Editing a nanobody against a helix-turn-helix regulator

The target was a helix-turn-helix transcriptional regulator from Oceanospirillales, possibly one domain of it.

Target sequence: MQFSVFIQKHGDDEVAAMLGVKKRTVSSWRRMERAPTPEQAYNIIEKTQQVVDWQGIYQPYVTYRKRQKSKKQSMLTQHNTQQTTNKH

Starting nanobody, numbered sequentially along the chain: EVQLVESGGGLVQAGESLRLSCAASGSLGRILYMGWYRQPPGKQREGVAAIFANGDTKYAESVKGRFAISKANAKNTVYLQMNSLRPEDTAVYYCKVLDAYASYWGQGTQVTVSS

This is the structural model for those sequences.
Amino acid sequence: MQFSVFIQKHGDDEVAAMLGVKKRTVSSWRRMERAPTPEQAYNIIEKTQQVVDWQGIYQPYVTYRKRQKSKKQSMLTQHNTQQTTNKH
Amino acid sequence: EVQLVESGGGLVQAGESLRLSCAASGSLGRILYMGWYRQPPGKQREGVAAIFANGDTKYAESVKGRFAISKANAKNTVYLQMNSLRPEDTAVYYCKVLDAYASYWGQGTQVTVSS
């Protein structure tokens, strides 16, 4: 299971209590603002009995980062070609 | 479709003991966590004790050394042994079970500790 799906099913407060972390930390993981550290990922995998694994933690994050990088490059290209108009 | 059956609550004197139990049945997935929460009169619900599938336990500081959580894996049952009870332990105690997909709550059982 993807970790973001696990968080969505249980809620930030529940996952924070389960993992012994602050709610803000869980919300940052759900929003892909940060990835878990290796030590945090080990705790996630153990506490979920491998329902969430290494791939479920990090592969969605890598996919998200690729998509954000592509959006940023597309915005920079549009901005450079639209020098005579207002910025979006 | 998931049922939590709680028992063991009641009225006791300060210094006495109670044992709560909660049996989970129905269409549960793999249980990841079982635990006890309590809601004192006029206060927010708070965590008391938890036991994870790997056997690790957690306790609130206020109950550490007095309460003991345990489970019977074959029965999907969690227990809370409450020793040296104090008036401030008076609350509605809730069983909680978490699987891969959801949390389930018991209806609660009243524990009243008189001085």
């Amino acid at each position: 299971m993807q970790f973001s799906v696990f968080i969505q099913k249980h809620g930030d407060d529940e996952v924070a209590a389960m993992l012994g972390v602050k709610k803000r930390t869980v919300s940052s993981w759900r929003r892909m603002e940060r990835a878990p550290t290796p030590e945090q990922a080990y705790n996630i995998i153990e506490k979920t009995q491998q329902v969430v694994d290494w791939q479920g933690i990090y592969q969605p994050y890598v996919t998200y980062r690729k998509r954000q990088k592509s959006k940023k490059q597309s915005m920079l290209t549009q901005h450079n070609t639209q020098q005579t108009t207002n910025k979006h | 479709e998931v049922q939590l059956v709680e028992s063991g609550g009641g009225l006791v004197q300060a210094g006495e003991s109670l044992r709560l139990s909660c049996a989970a049945s129905g269409s549960l997935g793999r249980i990841l966590y079982m635990g006890w929460y309590r809601q004192p009169p006029g206060k927010q619900r708070e965590g008391v004790a938890a036991i994870f599938a790997n056997g690790d336990t957690k306790y609130a500081e206020s109950v550490k050394g007095r309460f003991a959580i345990s489970k019977a894996n074959a029965k999907n049952t969690v227990y809370l042994q409450m020793n040296s009870l104090r008036p401030e332990d008076t609350a509605v105690y809730y069983c909680k079970v978490l699987d891969a997909y959801a949390s389930y709550w018991g209806q609660g059982t009243q524990v009243t500790v008189s001085s």

The structures and binding outcomes here are all computed predictions, with no measurements behind them.

The first mutant was R30→I/A100→P. In CDR1, R30 lay against target Q49 and hydrogen-bonded to its backbone; in CDR3, A100 touched target V51 and made a backbone hydrogen bond to target H10. The model gave improved binding, and this became the baseline. I30 kept the packing without the hydrogen bond, while P100 kept alanine's contacts. Proline may have stiffened the loop, though either edit could be responsible.

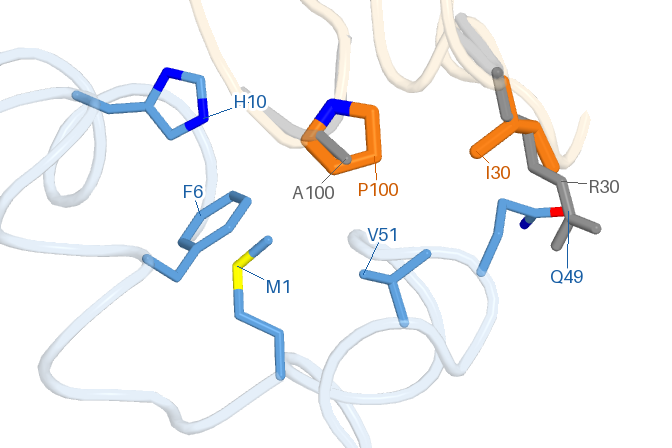
R30→I/A100→P near target F6, H10, Q49 and V51, with old side chains gray, new ones orange and target residues blue. These views use one predicted model apiece and draw its polar contacts as dashes; some don't hold up in repeat predictions, and the text doesn't count them.

I30→F/K58→T changed the residue on target Q49 and a CDR2 lysine that grazed target A17 and G20. This variant was predicted to bind far worse. No reliable pose emerged, so ring bulk at 30 and loss of lysine's reach remained equally plausible causes.

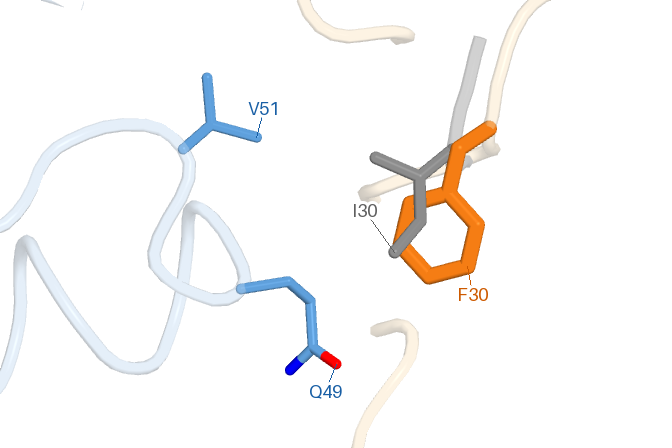
I30→F beside target Q49 and V51.

F52→D/P100→I replaced a CDR2 ring resting on target M18 and K47, and the proline on target V51. When it was modeled, the complex was destabilized. D52 formed a salt bridge with K47 but left M18, and I100 retained proline's contacts. Binder N54 gained a hydrogen bond to target Q49, while binder Y101 lost target M1 and K9. The new polar contacts apparently could not repay the lost packing.

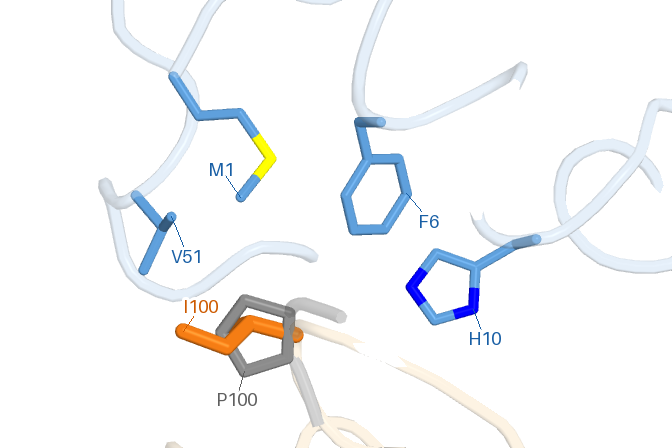
P100→I with target M1, F6, H10 and V51.

L32→G/Y101→Q removed a CDR1 leucine nestled among target F6, M18, T48 and Q49, and a CDR3 tyrosine lying on target M1 and K9. Predicted affinity came out much lower, with no dependable pose. Glycine would leave a largely nonpolar patch uncovered, which I suspect mattered.

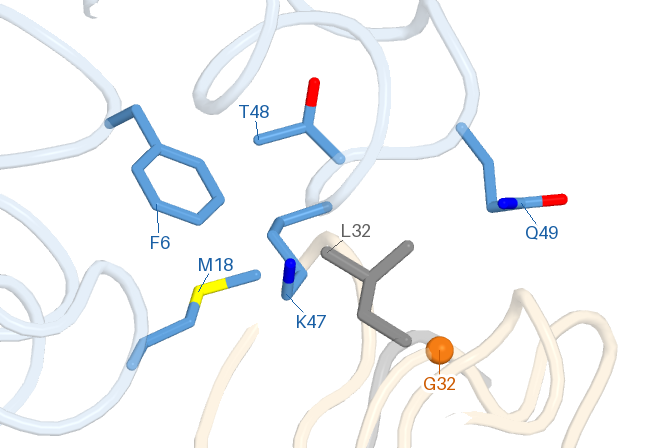
L32→G laid onto the earlier design's pose, with target F6, M18, T48 and Q49.

F52→Y/K58→S/Y101→Q altered the ring on target M18 and K47, the lysine near target A17, and the tyrosine on target M1 and K9. The calculation returned impaired binding. Y52 kept its packing and hydrogen-bonded to the A17 backbone, Q101 touched and hydrogen-bonded to K9, and S58 made no lasting contact. Serine may have been too short, but the edits could not be separated.

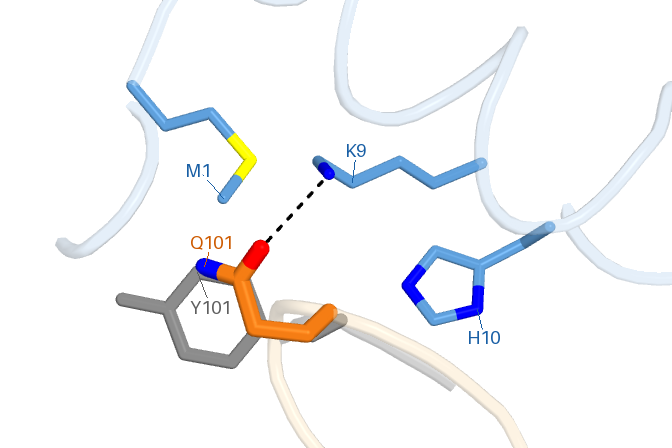
Y101→Q with target M1, K9 and H10.

F52→I/P100→F again changed the residues on target M18 and K47 and on target V51. The mutant was expected to bind far worse and could not be placed with confidence. Isoleucine lacks a flat aromatic face, and phenylalanine may have crowded the space beside V51.

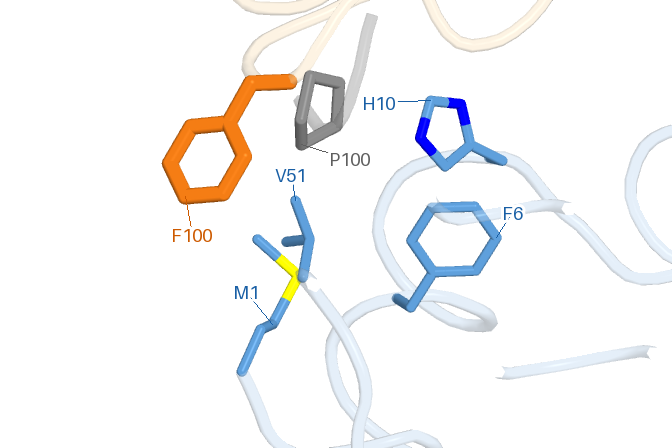
P100→F laid onto the earlier design's pose, with target F6, H10 and V51.

D99→F/S103→L changed two CDR3 residues: D99 bonded to target H10 through its backbone, and S103 brushed target H10 and E14. The modeled complex was less stable. F99 kept the bond, L103 packed on E14, and binder Y33 and L98 gained contact with target M18. These contacts did not explain the decline.

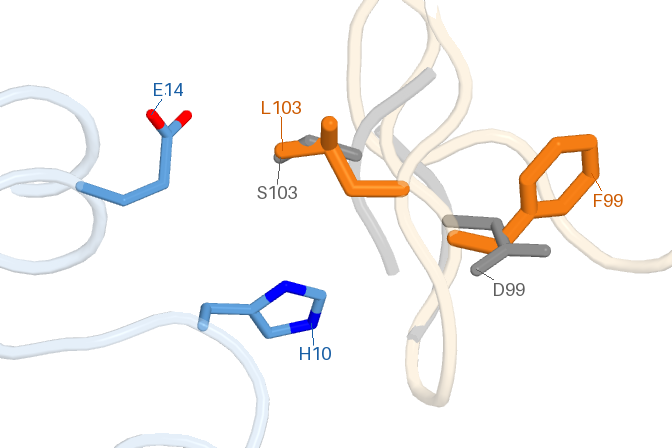
D99→F/S103→L near target H10 and E14.

L32→T/P100→F replaced the leucine on the target's F6 patch and the proline against target V51. It appeared to leave predicted affinity far lower, without a trustworthy pose. Threonine would offer less nonpolar surface, though the ring at 100 was also suspect.

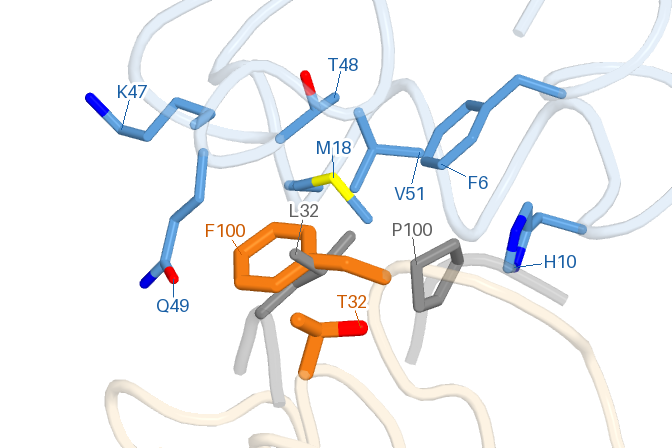
L32→T/P100→F with target F6, H10, M18, Q49 and V51.

L32→Q/N54→H changed the same leucine and a CDR2 asparagine that touched and hydrogen-bonded to target E46. Computed binding was severely impaired, and the pose was unresolved. Glutamine has roughly leucine's size, so its polarity may have been the trouble, unless the histidine was.

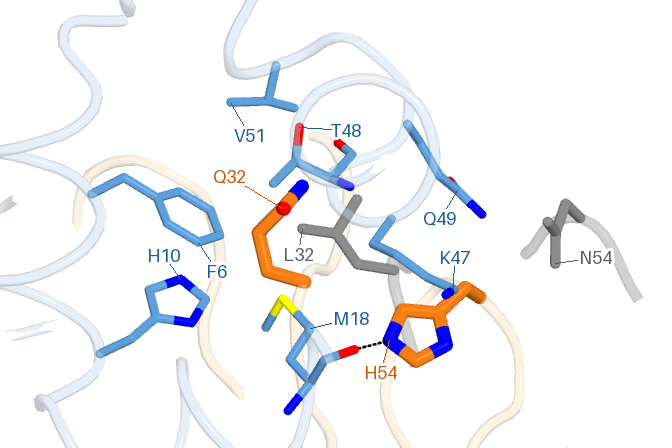
L32→Q/N54→H with target F6, M18, K47, T48 and Q49.

F52→Y/L98→G edited the ring on target M18 and K47 and a CDR3 leucine lying on target H10 and E14. This variant was predicted to bind better and became the baseline. Y52 touched M18, and G98 had no persistent contact. Binder Y33 now packed on H10 and E14 and hydrogen-bonded to H10, suggesting that removing the leucine had made room for it. That seemingly outweighed lost packing between binder L32, N54 and Y101 and target M18, E46 and K9, respectively, although Y52 may also have helped.

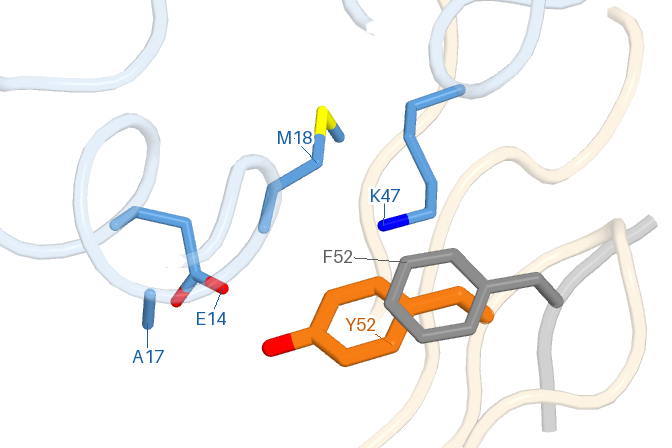
F52→Y with target E14, A17, M18 and K47.

I30→P/L32→D/Y33→W rewrote CDR1, where I30 touched target Q49, L32 touched target F6, T48 and Q49, and Y33 lay across target H10, E14 and M18. In the model the complex was greatly destabilized, with no credible pose. A charge against F6, a constrained backbone or an oversized ring could each have done it.

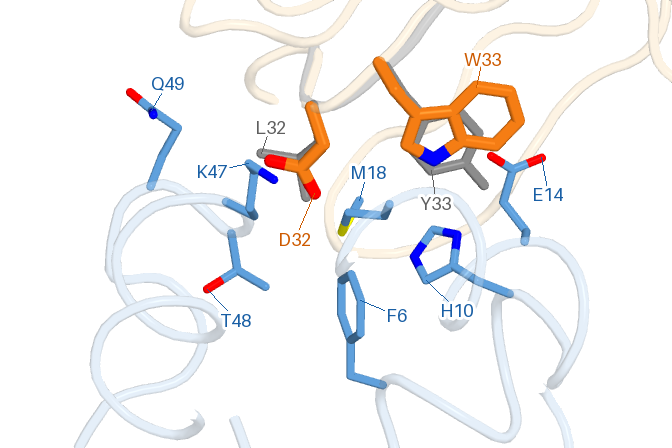
L32→D/Y33→W laid onto the earlier design's pose, with target F6, H10, E14, M18 and Q49.

Y33→N/D99→T/P100→E changed that same tyrosine and the two residues whose backbones bonded to target H10, with P100 also on target V51. Predicted affinity fell sharply, and no pose was convincing. Asparagine probably could not cover the tyrosine's footprint, and glutamate would be a poor neighbor for valine.

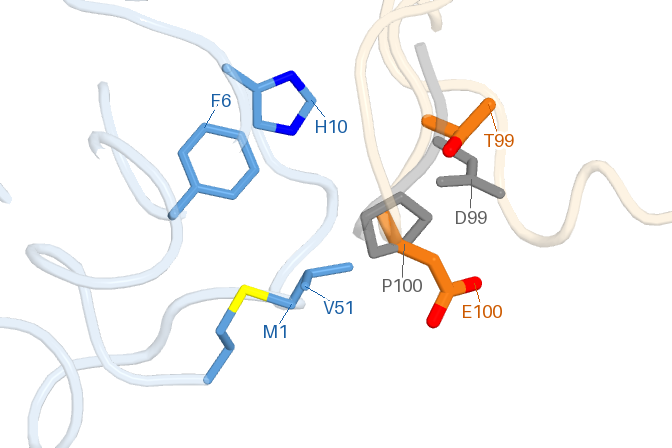
D99→T/P100→E with target F6, H10 and V51.

Y33→L/D99→Q revisited the ring on target H10, E14 and M18 and the aspartate bonded to H10. The prediction was greatly impaired binding. Q99 preserved the backbone bond, but L33 reached only E14, and binder K58 lost a hydrogen bond to the backbone of target A17. Hydrophobicity alone seemed insufficient at 33, though position 99 had also lost its charge.

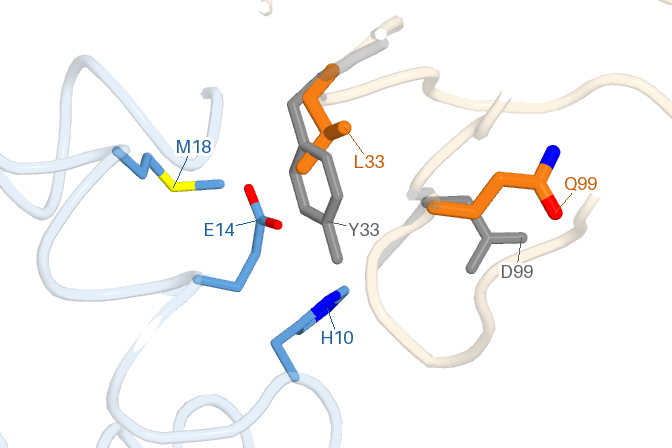
Y33→L/D99→Q with target H10, E14 and M18.

Y52→F/N54→Q changed CDR2 residues touching target M18 and K47, respectively. This mutant was computed to bind much worse. F52 packed on target A17 and M18, and Q54 stayed on K47. However, binder D56 lost its salt bridge to K47, and binder L32 and A53 came off target T48 and Q49. These modest edits may have shifted how the binder sat.

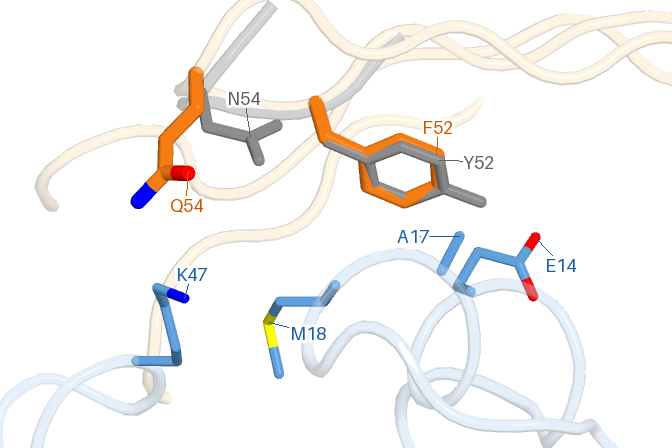
Y52→F/N54→Q, with the old binder laid onto the new pose, near target A17, M18 and K47.

A102→M/S103→R enlarged two CDR3 residues that only skimmed target H10. Modeling showed a destabilized complex. M102 remained peripheral, while R103 packed on H10 and hydrogen-bonded to the backbone of target K9 and H10. The added bonds left the loss unexplained.

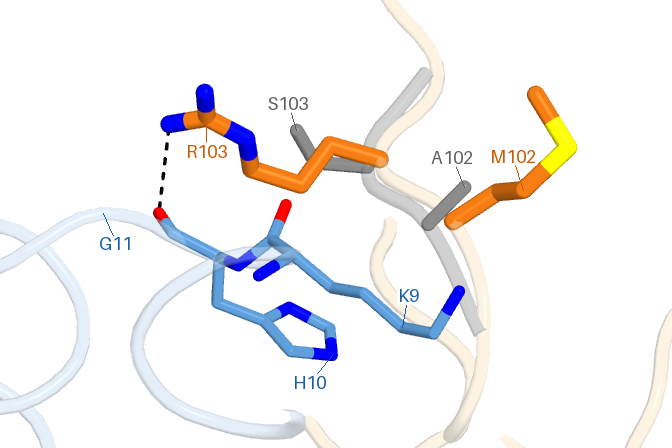
A102→M/S103→R with target K9, H10 and G11.

I30→R/D99→E/Y101→Q restored arginine where isoleucine touched target Q49, lengthened the acid whose backbone bonded to target H10, and replaced the tyrosine on target M1. Predicted affinity came out higher, and the edits were kept. R30 hardly reached Q49, E99 retained the H10 bond, and Q101 made a backbone hydrogen bond to target K9. Binder Y52 and K96 gained hydrogen bonds to the backbone of target M18 and H10, respectively. Binder L32 traded target T48 for V51, while binder A53 and N54 left target Q49 and K47. A closer fit around target K9 to M18 may explain the gain, but no single edit could be credited, and Y101→Q had also appeared in poorer mutants.

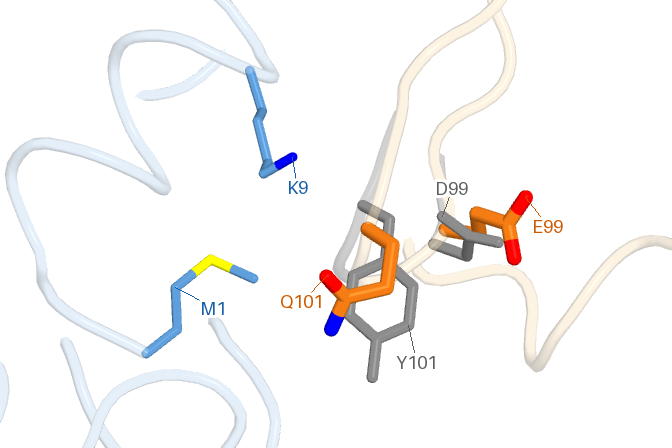
D99→E/Y101→Q near target M1 and K9.

That mutant was the best overall, predicted to bind far better than the start and with a confidently modeled interface. Its net edits were F52→Y/L98→G/D99→E/A100→P/Y101→Q.

Final sequence: EVQLVESGGGLVQAGESLRLSCAASGSLGRILYMGWYRQPPGKQREGVAAIYANGDTKYAESVKGRFAISKANAKNTVYLQMNSLRPEDTAVYYCKVGEPQASYWGQGTQVTVSS

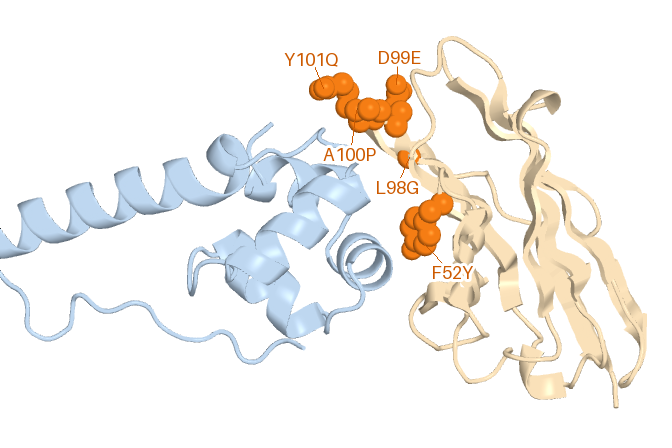
The whole final complex, with the target pale blue, the binder pale orange and side chains that differ from the start as orange spheres.

For this target, the predictions favor a nonpolar leucine at binder position 32 against target F6, Q49 and V51, and a compact proline at 100 on V51. They favor tyrosines at 33 and 52, combining ring packing with hydrogen bonds across the target's helical H10, E14 and M18, with a small residue at 98 leaving room. Around these, binder K96 and framework Y37 engaged target E14, binder K58 reached the target A17 backbone, and binder E99, Q101 and S103 hydrogen-bonded to target K9 or H10. Position 99 bonded through its backbone, yet every improved design kept an acid there.

The predictions argue against small or polar residues at 32, replacing Y33, nonaromatic residues at 52, shortening K58, and bulk at 100 or 103. Each warning rests on combined edits, and extra contacts alone did not ensure better predicted binding.